A binder to this Gammaproteobacteria immunity protein has to settle on a largely helical surface where aromatic and aliphatic side chains lie among acidic ones. The chemical problem is to cover the nonpolar groups without stranding carboxylates away from water or a polar partner.

Target sequence: MIDFQTMFEKESVSDIVSFFAGSAKGIGYPQLDNFFVRYRFDVIGDGELLEVFDDLLKSGVVEWGEKMLVKKGPNWKEPQFVIEKKYGS

Starting nanobody sequence: QVQLVESGGGSVQAGGSLRLSCAASGKPLSKFNLGWFRQAPGKEREGVAALLVLAGVTYYADSVKGRFTVSLDNAKNTVYLQMNSLKPEDTALYYCAATVRLLGGLNGPDLYAYWGQGTQVTVSA

A model of the two together, with the target as the first chain:
Amino acid sequence: MIDFQTMFEKESVSDIVSFFAGSAKGIGYPQLDNFFVRYRFDVIGDGELLEVFDDLLKSGVVEWGEKMLVKKGPNWKEPQFVIEKKYGS
Amino acid sequence: QVQLVESGGGSVQAGGSLRLSCAASGKPLSKFNLGWFRQAPGKEREGVAALLVLAGVTYYADSVKGRFTVSLDNAKNTVYLQMNSLKPEDTALYYCAATVRLLGGLNGPDLYAYWGQGTQVTVSA
Repeated sequence: MIDFQTMFEKESVSDIVSFFAGSAKGIGYPQLDNFFVRYRFDVIGDGELLEVFDDLLKSGVVEWGEKMLVKKGPNWKEPQFVIEKKYGS
Repeated sequence: QVQLVESGGGSVQAGGSLRLSCAASGKPLSKFNLGWFRQAPGKEREGVAALLVLAGVTYYADSVKGRFTVSLDNAKNTVYLQMNSLKPEDTALYYCAATVRLLGGLNGPDLYAYWGQGTQVTVSA
């Protein structure tokens, strides 16, 4: 079980979005919004989340899948905290 | 901060067309999700059209589908609402709105933090 509270607290917005996009099918866009509402509303309120997501799209780290899925893009790389198994797995 | 100013409202006969504009200053509209709302006298404000800018997805209220089109001109930092085949029921004060949420949509005016002053559209029979 991943400690989302600590992950959202400690990791960058970019790495967190990349982590969810890297799941088996990616993450639904509404579901991604809900995670940030729950754990990091500060980055929603200041507009950081939307700006980071735009940057990740433009850089090819993430891309759109079917039905507004957010999935790995051609330039996706596993976030360092996942490689290090910082929060399990 | 973004400031929104609507224009293009007016009076038109039923069956006519209008194009509403919402010019933004302060920040690029590409940094937001966008909506058009309207409020007729004695009614609650309702969503008319929405644009999830990064997803390239548009939503329309059932009452306006096929008649209204939302579009964004990034170069002019302006969002448009093209309204065709207007009906007297379309008479309302029209607002553009912006949110920093990943989602906006039609059903949650409370999700939108930035609002224009509104522009009146009056459609006579």

All structures and outcomes here are computed by a model, and actual binding may differ. Numbering runs sequentially along each chain. Substitutions are always in the nanobody, and each candidate is compared with the baseline, the best design so far.

## Candidate 1

A55P alters a CDR2 alanine resting on target Trp64. In CDR3, L102M replaces a leucine lying among target Tyr29, Leu32, Asp33, Leu49 and Leu50, and G104S a glycine with no steady contact. The candidate comes out behind in the prediction. It has no reliable placement, so contacts cannot explain why.

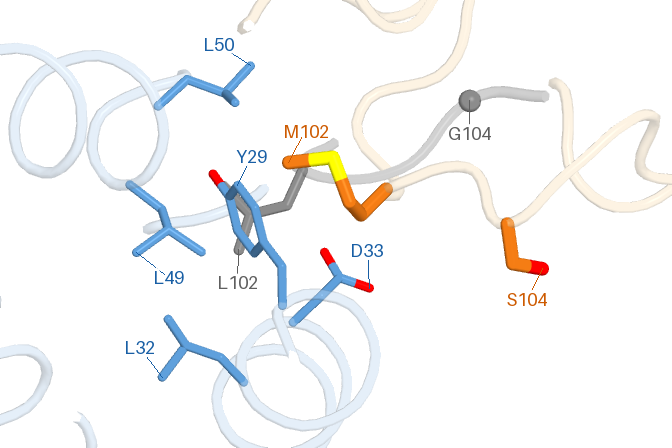
L102M and G104S near target Tyr29, Asp33 and Leu50, with old side chains gray, new ones orange and target residues blue. In every panel, a dashed line is a polar contact in that particular model; the text goes by what most predictions agree on, which may be fewer bonds.

## Candidate 2

L102M returns at that mostly nonpolar pocket, joined by A113Q at a CDR3 position without steady contact. The prediction is about level with the baseline. Met102 reaches target Phe53 but gives up Leu50 and leucine's backbone hydrogen bonds, plausibly an even trade. Gln113 finds no partner.

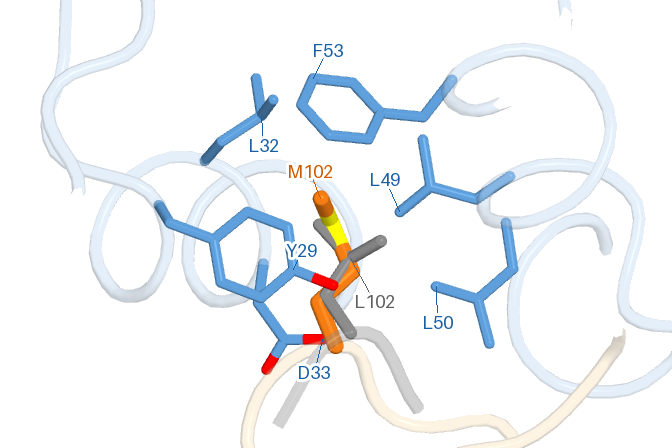
L102M with target Tyr29, Leu49, Leu50 and Phe53.

## Candidate 3

L54F replaces a CDR2 leucine touching target Leu50, Phe53, Asp54, Leu57 and Trp64, and L103W a CDR3 leucine on target Tyr29, Pro30 and Asp33. Neither design comes out ahead. Both rings touch fewer residues than the leucines did, although binder Leu102 gains target Phe53. Extra bulk here seems to buy little.

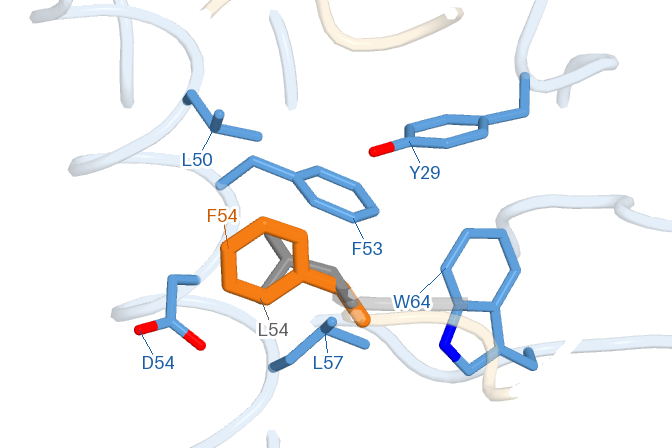
L54F with target Leu50, Phe53, Asp54 and Trp64.

## Candidate 4

A55P again changes the alanine on target Trp64, while V100Y replaces a CDR3 valine touching only target Gly47. This pair comes out ahead in the prediction and becomes the baseline. Pro55 spans target Tyr29, Trp64 and Met68, and Tyr100 covers Asp46, Gly47 and Leu50. Broader packing may outweigh the loss of two backbone hydrogen bonds elsewhere, though neither substitution can be credited alone.

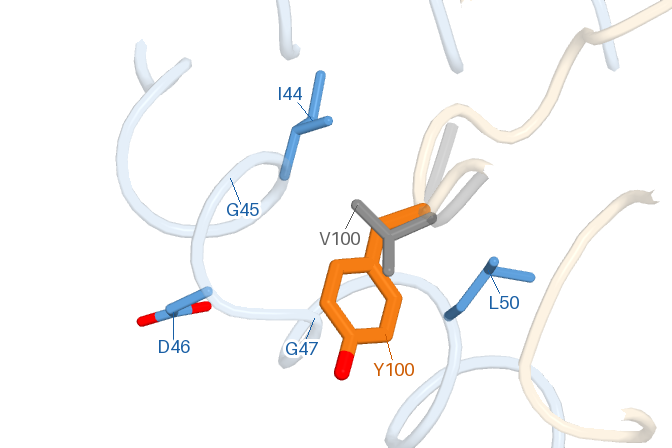
V100Y with target Asp46, Gly47 and Leu50.

## Candidate 5

Y100L removes the ring over target Asp46, Gly47 and Leu50, and L102F enlarges the leucine between target Tyr29 and Leu49. The prediction puts the candidate behind. No dependable complex emerges; a rigid ring may fit the pocket poorly.

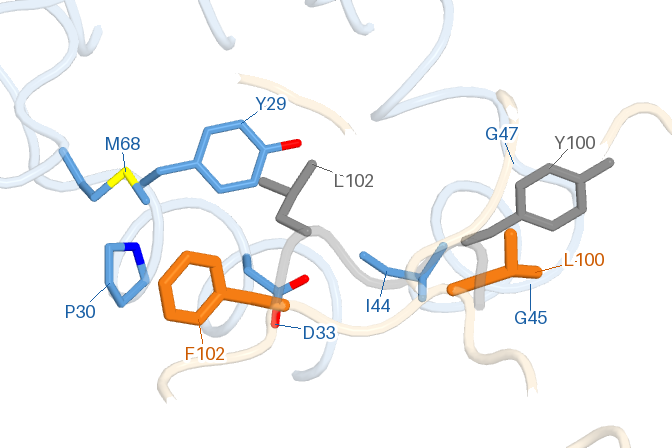
L102F and Y100L with target Tyr29, Asp33 and Gly47.

## Candidate 6

L102M revisits the pocket leucine, alongside L111M and A113Q at CDR3 positions lacking steady contacts. The combination comes out ahead, and all three are carried forward. Met102 adds target Phe53 while keeping Leu50 and the backbone hydrogen bond to Asp33. Gln113 hydrogen-bonds to the backbone of target Gly45, and Met111 grazes Asp33. Since L102M with A113Q made no difference earlier, the gain may depend on Met111 or the substitutions inherited from candidate 4.

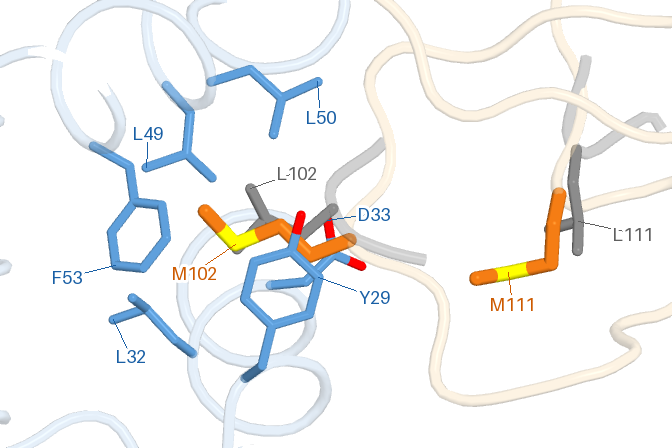
L102M and L111M with target Asp33, Leu50 and Phe53.

## Candidate 7

R101F replaces a CDR3 arginine that forms a salt bridge with target Asp33 and lies against Val37 and Ile44. Q113Y replaces the glutamine bonded to target Gly45. In the prediction, this design falls far behind. Its position is unresolved, but phenylalanine cannot pair with a carboxylate, which may contribute.

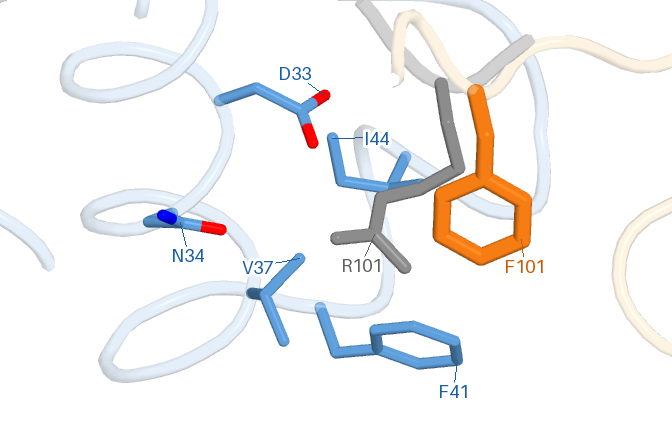
R101F with target Asp33, Val37 and Ile44.

## Candidate 8

L54Y changes a leucine now contacting target Tyr29 and Asp54, Y59I a CDR2 tyrosine brushing target Met68, and Y100H the ring over target Gly47. The baseline stays far ahead. Without a credible arrangement of the chains, the cause remains open.

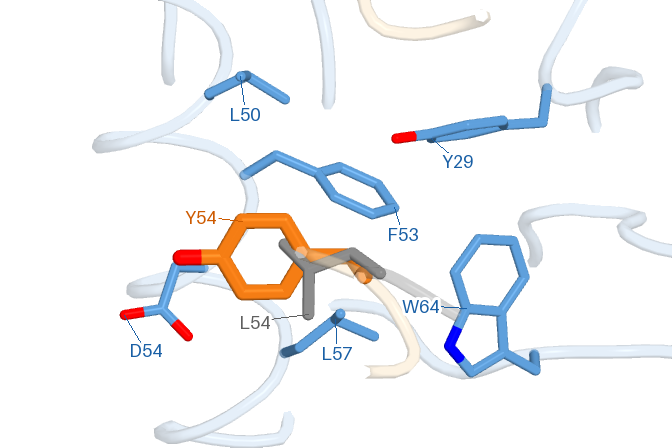
L54Y with target Tyr29, Phe53 and Asp54.

## Candidate 9

L52R and P55N introduce polar groups where CDR2 skims target Met68 and packs against Trp64. Y100P and R101H replace the residues meeting target Gly47 and Asp33. Together they come out far behind. No pose is trustworthy, and lost packing, lost charge pairing or a bent CDR3 could each be responsible.

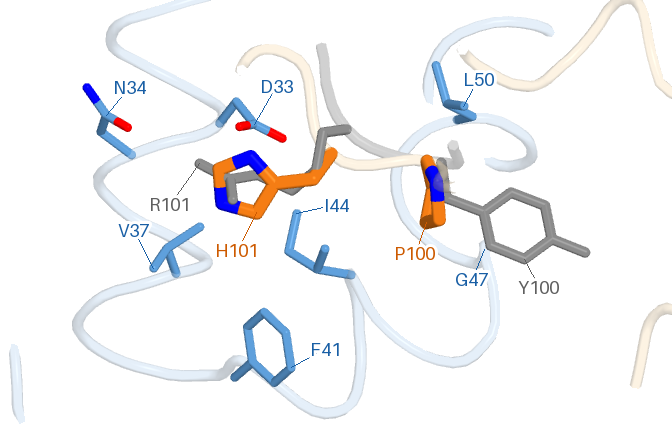
R101H and Y100P with target Asp33, Ile44 and Gly47.

## Candidate 10

Y100R replaces the tyrosine on target Asp46, Gly47 and Leu50, and G104S a glycine just reaching target Pro30 and Met68. V53P and D110S alter residues without steady contacts. Here the prediction puts the candidate ahead, and all four enter the baseline. Arg100 lies along target Ile44, Gly47 and Leu50, Ser104 rests on Pro30, and the other two stay clear. Gaining an arginine and shedding an aspartate may suit this acidic surface, although no new salt bridge appears.

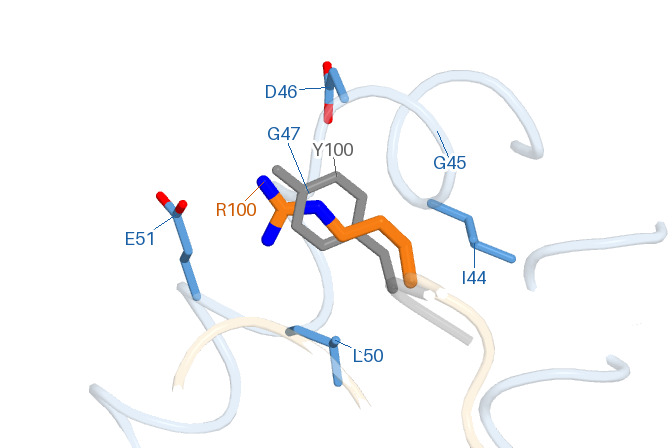
Y100R with target Ile44, Gly47 and Leu50.

## Candidate 11

V57I and Y59W enlarge two CDR2 residues that graze target Met68, while M102L restores leucine to the pocket. The result is far behind in the prediction. Trp59 packs against Met68, but binder Pro55 loses Met68 and Tyr29, and positions 54 and 102 both lose target Phe53. Leucine was tolerated earlier, so a displaced CDR2 may be part of the cost.

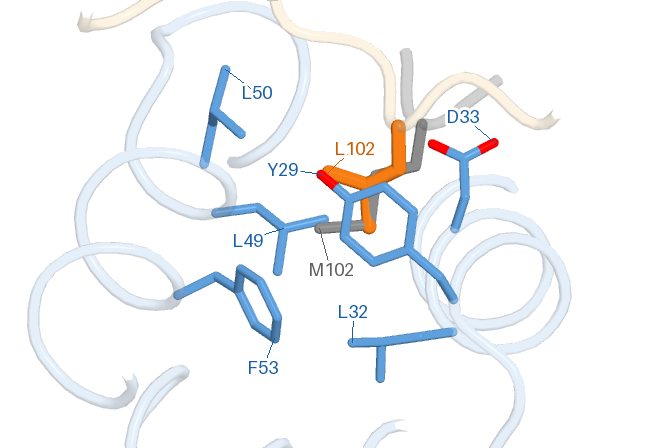
M102L with target Leu49, Leu50 and Phe53.

## Candidate 12

P55K replaces the proline on target Tyr29, Trp64 and Met68, Y59H the tyrosine near Met68, and M102V the pocket methionine. This candidate trails by a wide margin. Its placement is uncertain; lysine may suit the nonpolar patch poorly, and valine may be too short.

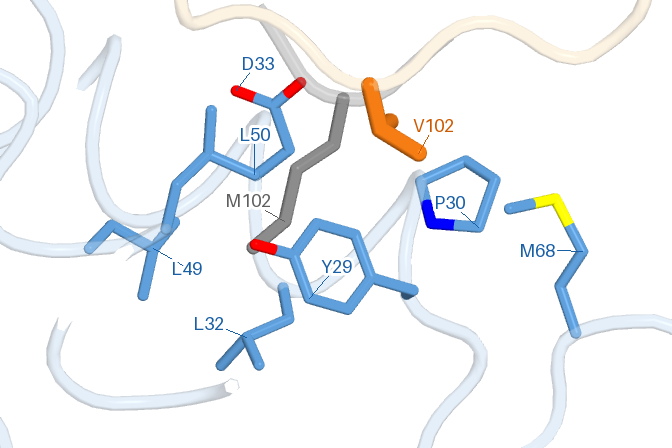
M102V with target Tyr29, Leu32 and Leu49.

## Candidate 13

L54S shortens the leucine on target Phe53 and Asp54, and Y59L changes the tyrosine beside target Met68. R101M replaces the partner of target Asp33, and M102Y the pocket residue. The prediction leaves this set far behind, with no convincing pose. Lost charge and a crowded pocket are both possible causes.

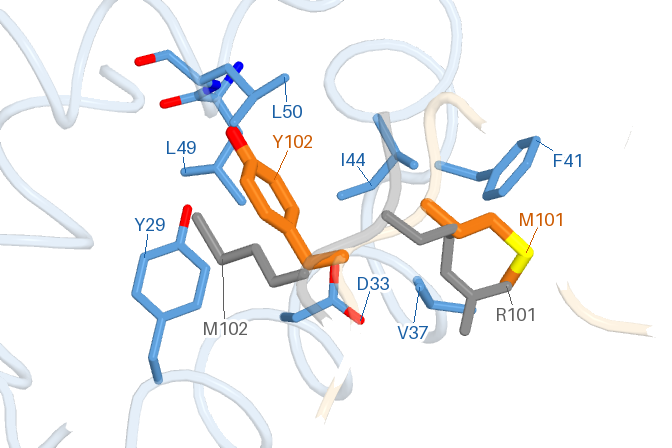
M102Y and R101M with target Tyr29, Asp33 and Leu49.

## Candidate 14

L52H changes a leucine now against target Tyr29, Y59F the tyrosine near Met68, and R101P the arginine paired with Asp33. The design comes out far behind and cannot be placed reliably. Proline removes both a charge and a backbone NH, either of which might matter.

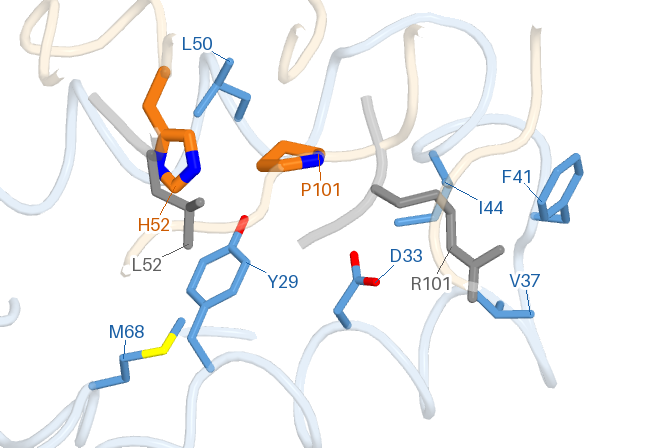
R101P and L52H with target Tyr29, Asp33 and Met68.

## Candidate 15

P55I and Y59H alter the CDR2 residues facing target Trp64 and Met68. T99N changes a threonine skimming target Leu50, and M102L the methionine reaching Phe53. The baseline remains well ahead. No settled interface is available to explain the gap.

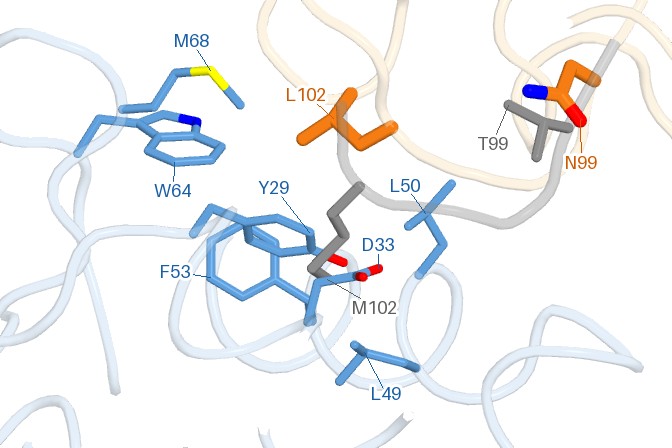
M102L and T99N with target Leu49, Leu50 and Phe53.

## Candidate 16

P55G removes the ring against target Tyr29, Trp64 and Met68, and Y59E makes the tyrosine near Met68 an acid. These put the candidate far behind in the prediction. Gly55 only brushes Trp64, Glu59 has no steady partner, and binder Arg100 leaves target Ile44. Lost packing, a looser loop and added negative charge are all plausible costs.

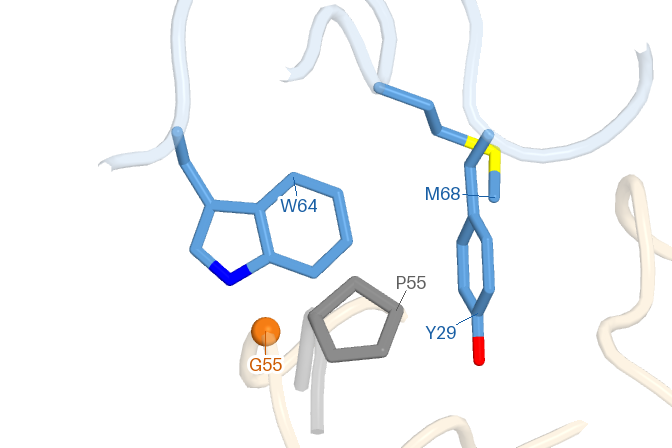
P55G with target Tyr29, Trp64 and Met68.

## Candidate 17

N33T replaces a CDR1 asparagine hydrogen-bonded to target Tyr29. L52F and P55I change two more residues touching that tyrosine, and S104P the serine on target Pro30. The candidate comes out far behind. Phe52, Ile55 and Pro104 all meet target Met68, but positions 33, 52 and 55 lose Tyr29, and binder Met102 loses its packing with Asp33 and Leu49. New contacts, including a salt bridge from binder Lys27 to target Glu51, apparently do not compensate.

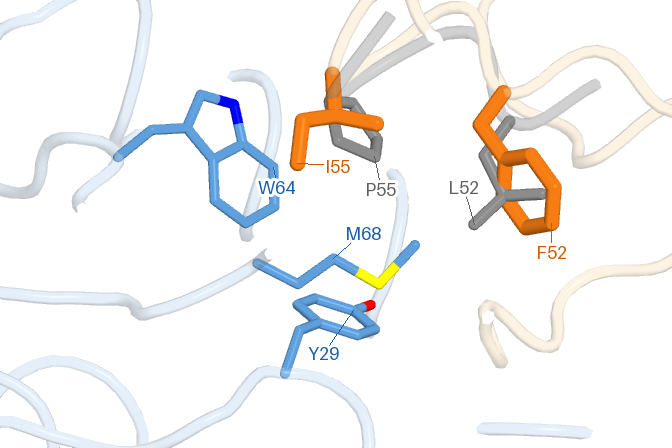
P55I and L52F with target Tyr29, Trp64 and Met68.

## Candidate 18

P55V replaces the proline beside target Tyr29 and Trp64, and R101K the arginine bridging to target Asp33. Though chemically mild, the pair ends far behind, without a dependable pose. Nonpolar character and positive charge both survive, suggesting that shape matters at one position or both.

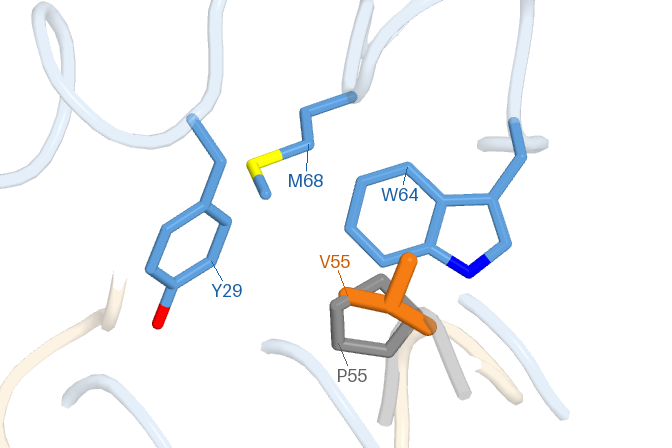
P55V with target Tyr29, Trp64 and Met68.

## What the predictions favor

Candidate 10 is the best design overall, carrying V53P, A55P, V100R, L102M, G104S, D110S, L111M and A113Q. It comes out far ahead of the starting nanobody, with a moderately confident predicted interface.

Final sequence: QVQLVESGGGSVQAGGSLRLSCAASGKPLSKFNLGWFRQAPGKEREGVAALLPLPGVTYYADSVKGRFTVSLDNAKNTVYLQMNSLKPEDTALYYCAATRRMLSGLNGPSMYQYWGQGTQVTVSA

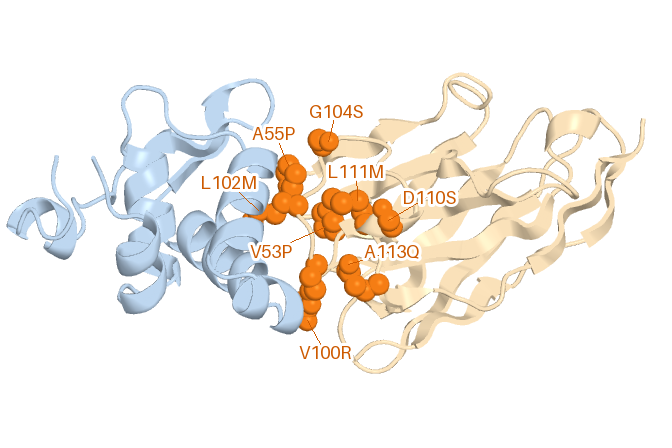
The final complex, with the target pale blue, the binder pale orange and side chains that differ from the start as orange spheres.

Because substitutions always came in groups, each preference is an inference. The predictions favor a flexible nonpolar side chain at binder position 102, with methionine filling the pocket of target Tyr29, Leu32, Leu49, Leu50 and Phe53. Beside it, Arg101 pairs with target Asp33, while position 100 favors a long side chain, arginine or tyrosine, across target Gly47 and Leu50. In CDR2, compact Pro55 fits against target Tyr29, Trp64 and Met68. Binder Asn33 and Leu52 also hold target Tyr29, and binder Leu54 covers target Phe53.

The changes to avoid are aromatic rings or valine at position 102, replacing Arg101 or Pro55, and giving up target Tyr29 for more contact with Met68. Binder Tyr59 also seems best retained: its contact is slight, yet every candidate that alters it comes out far behind in the prediction.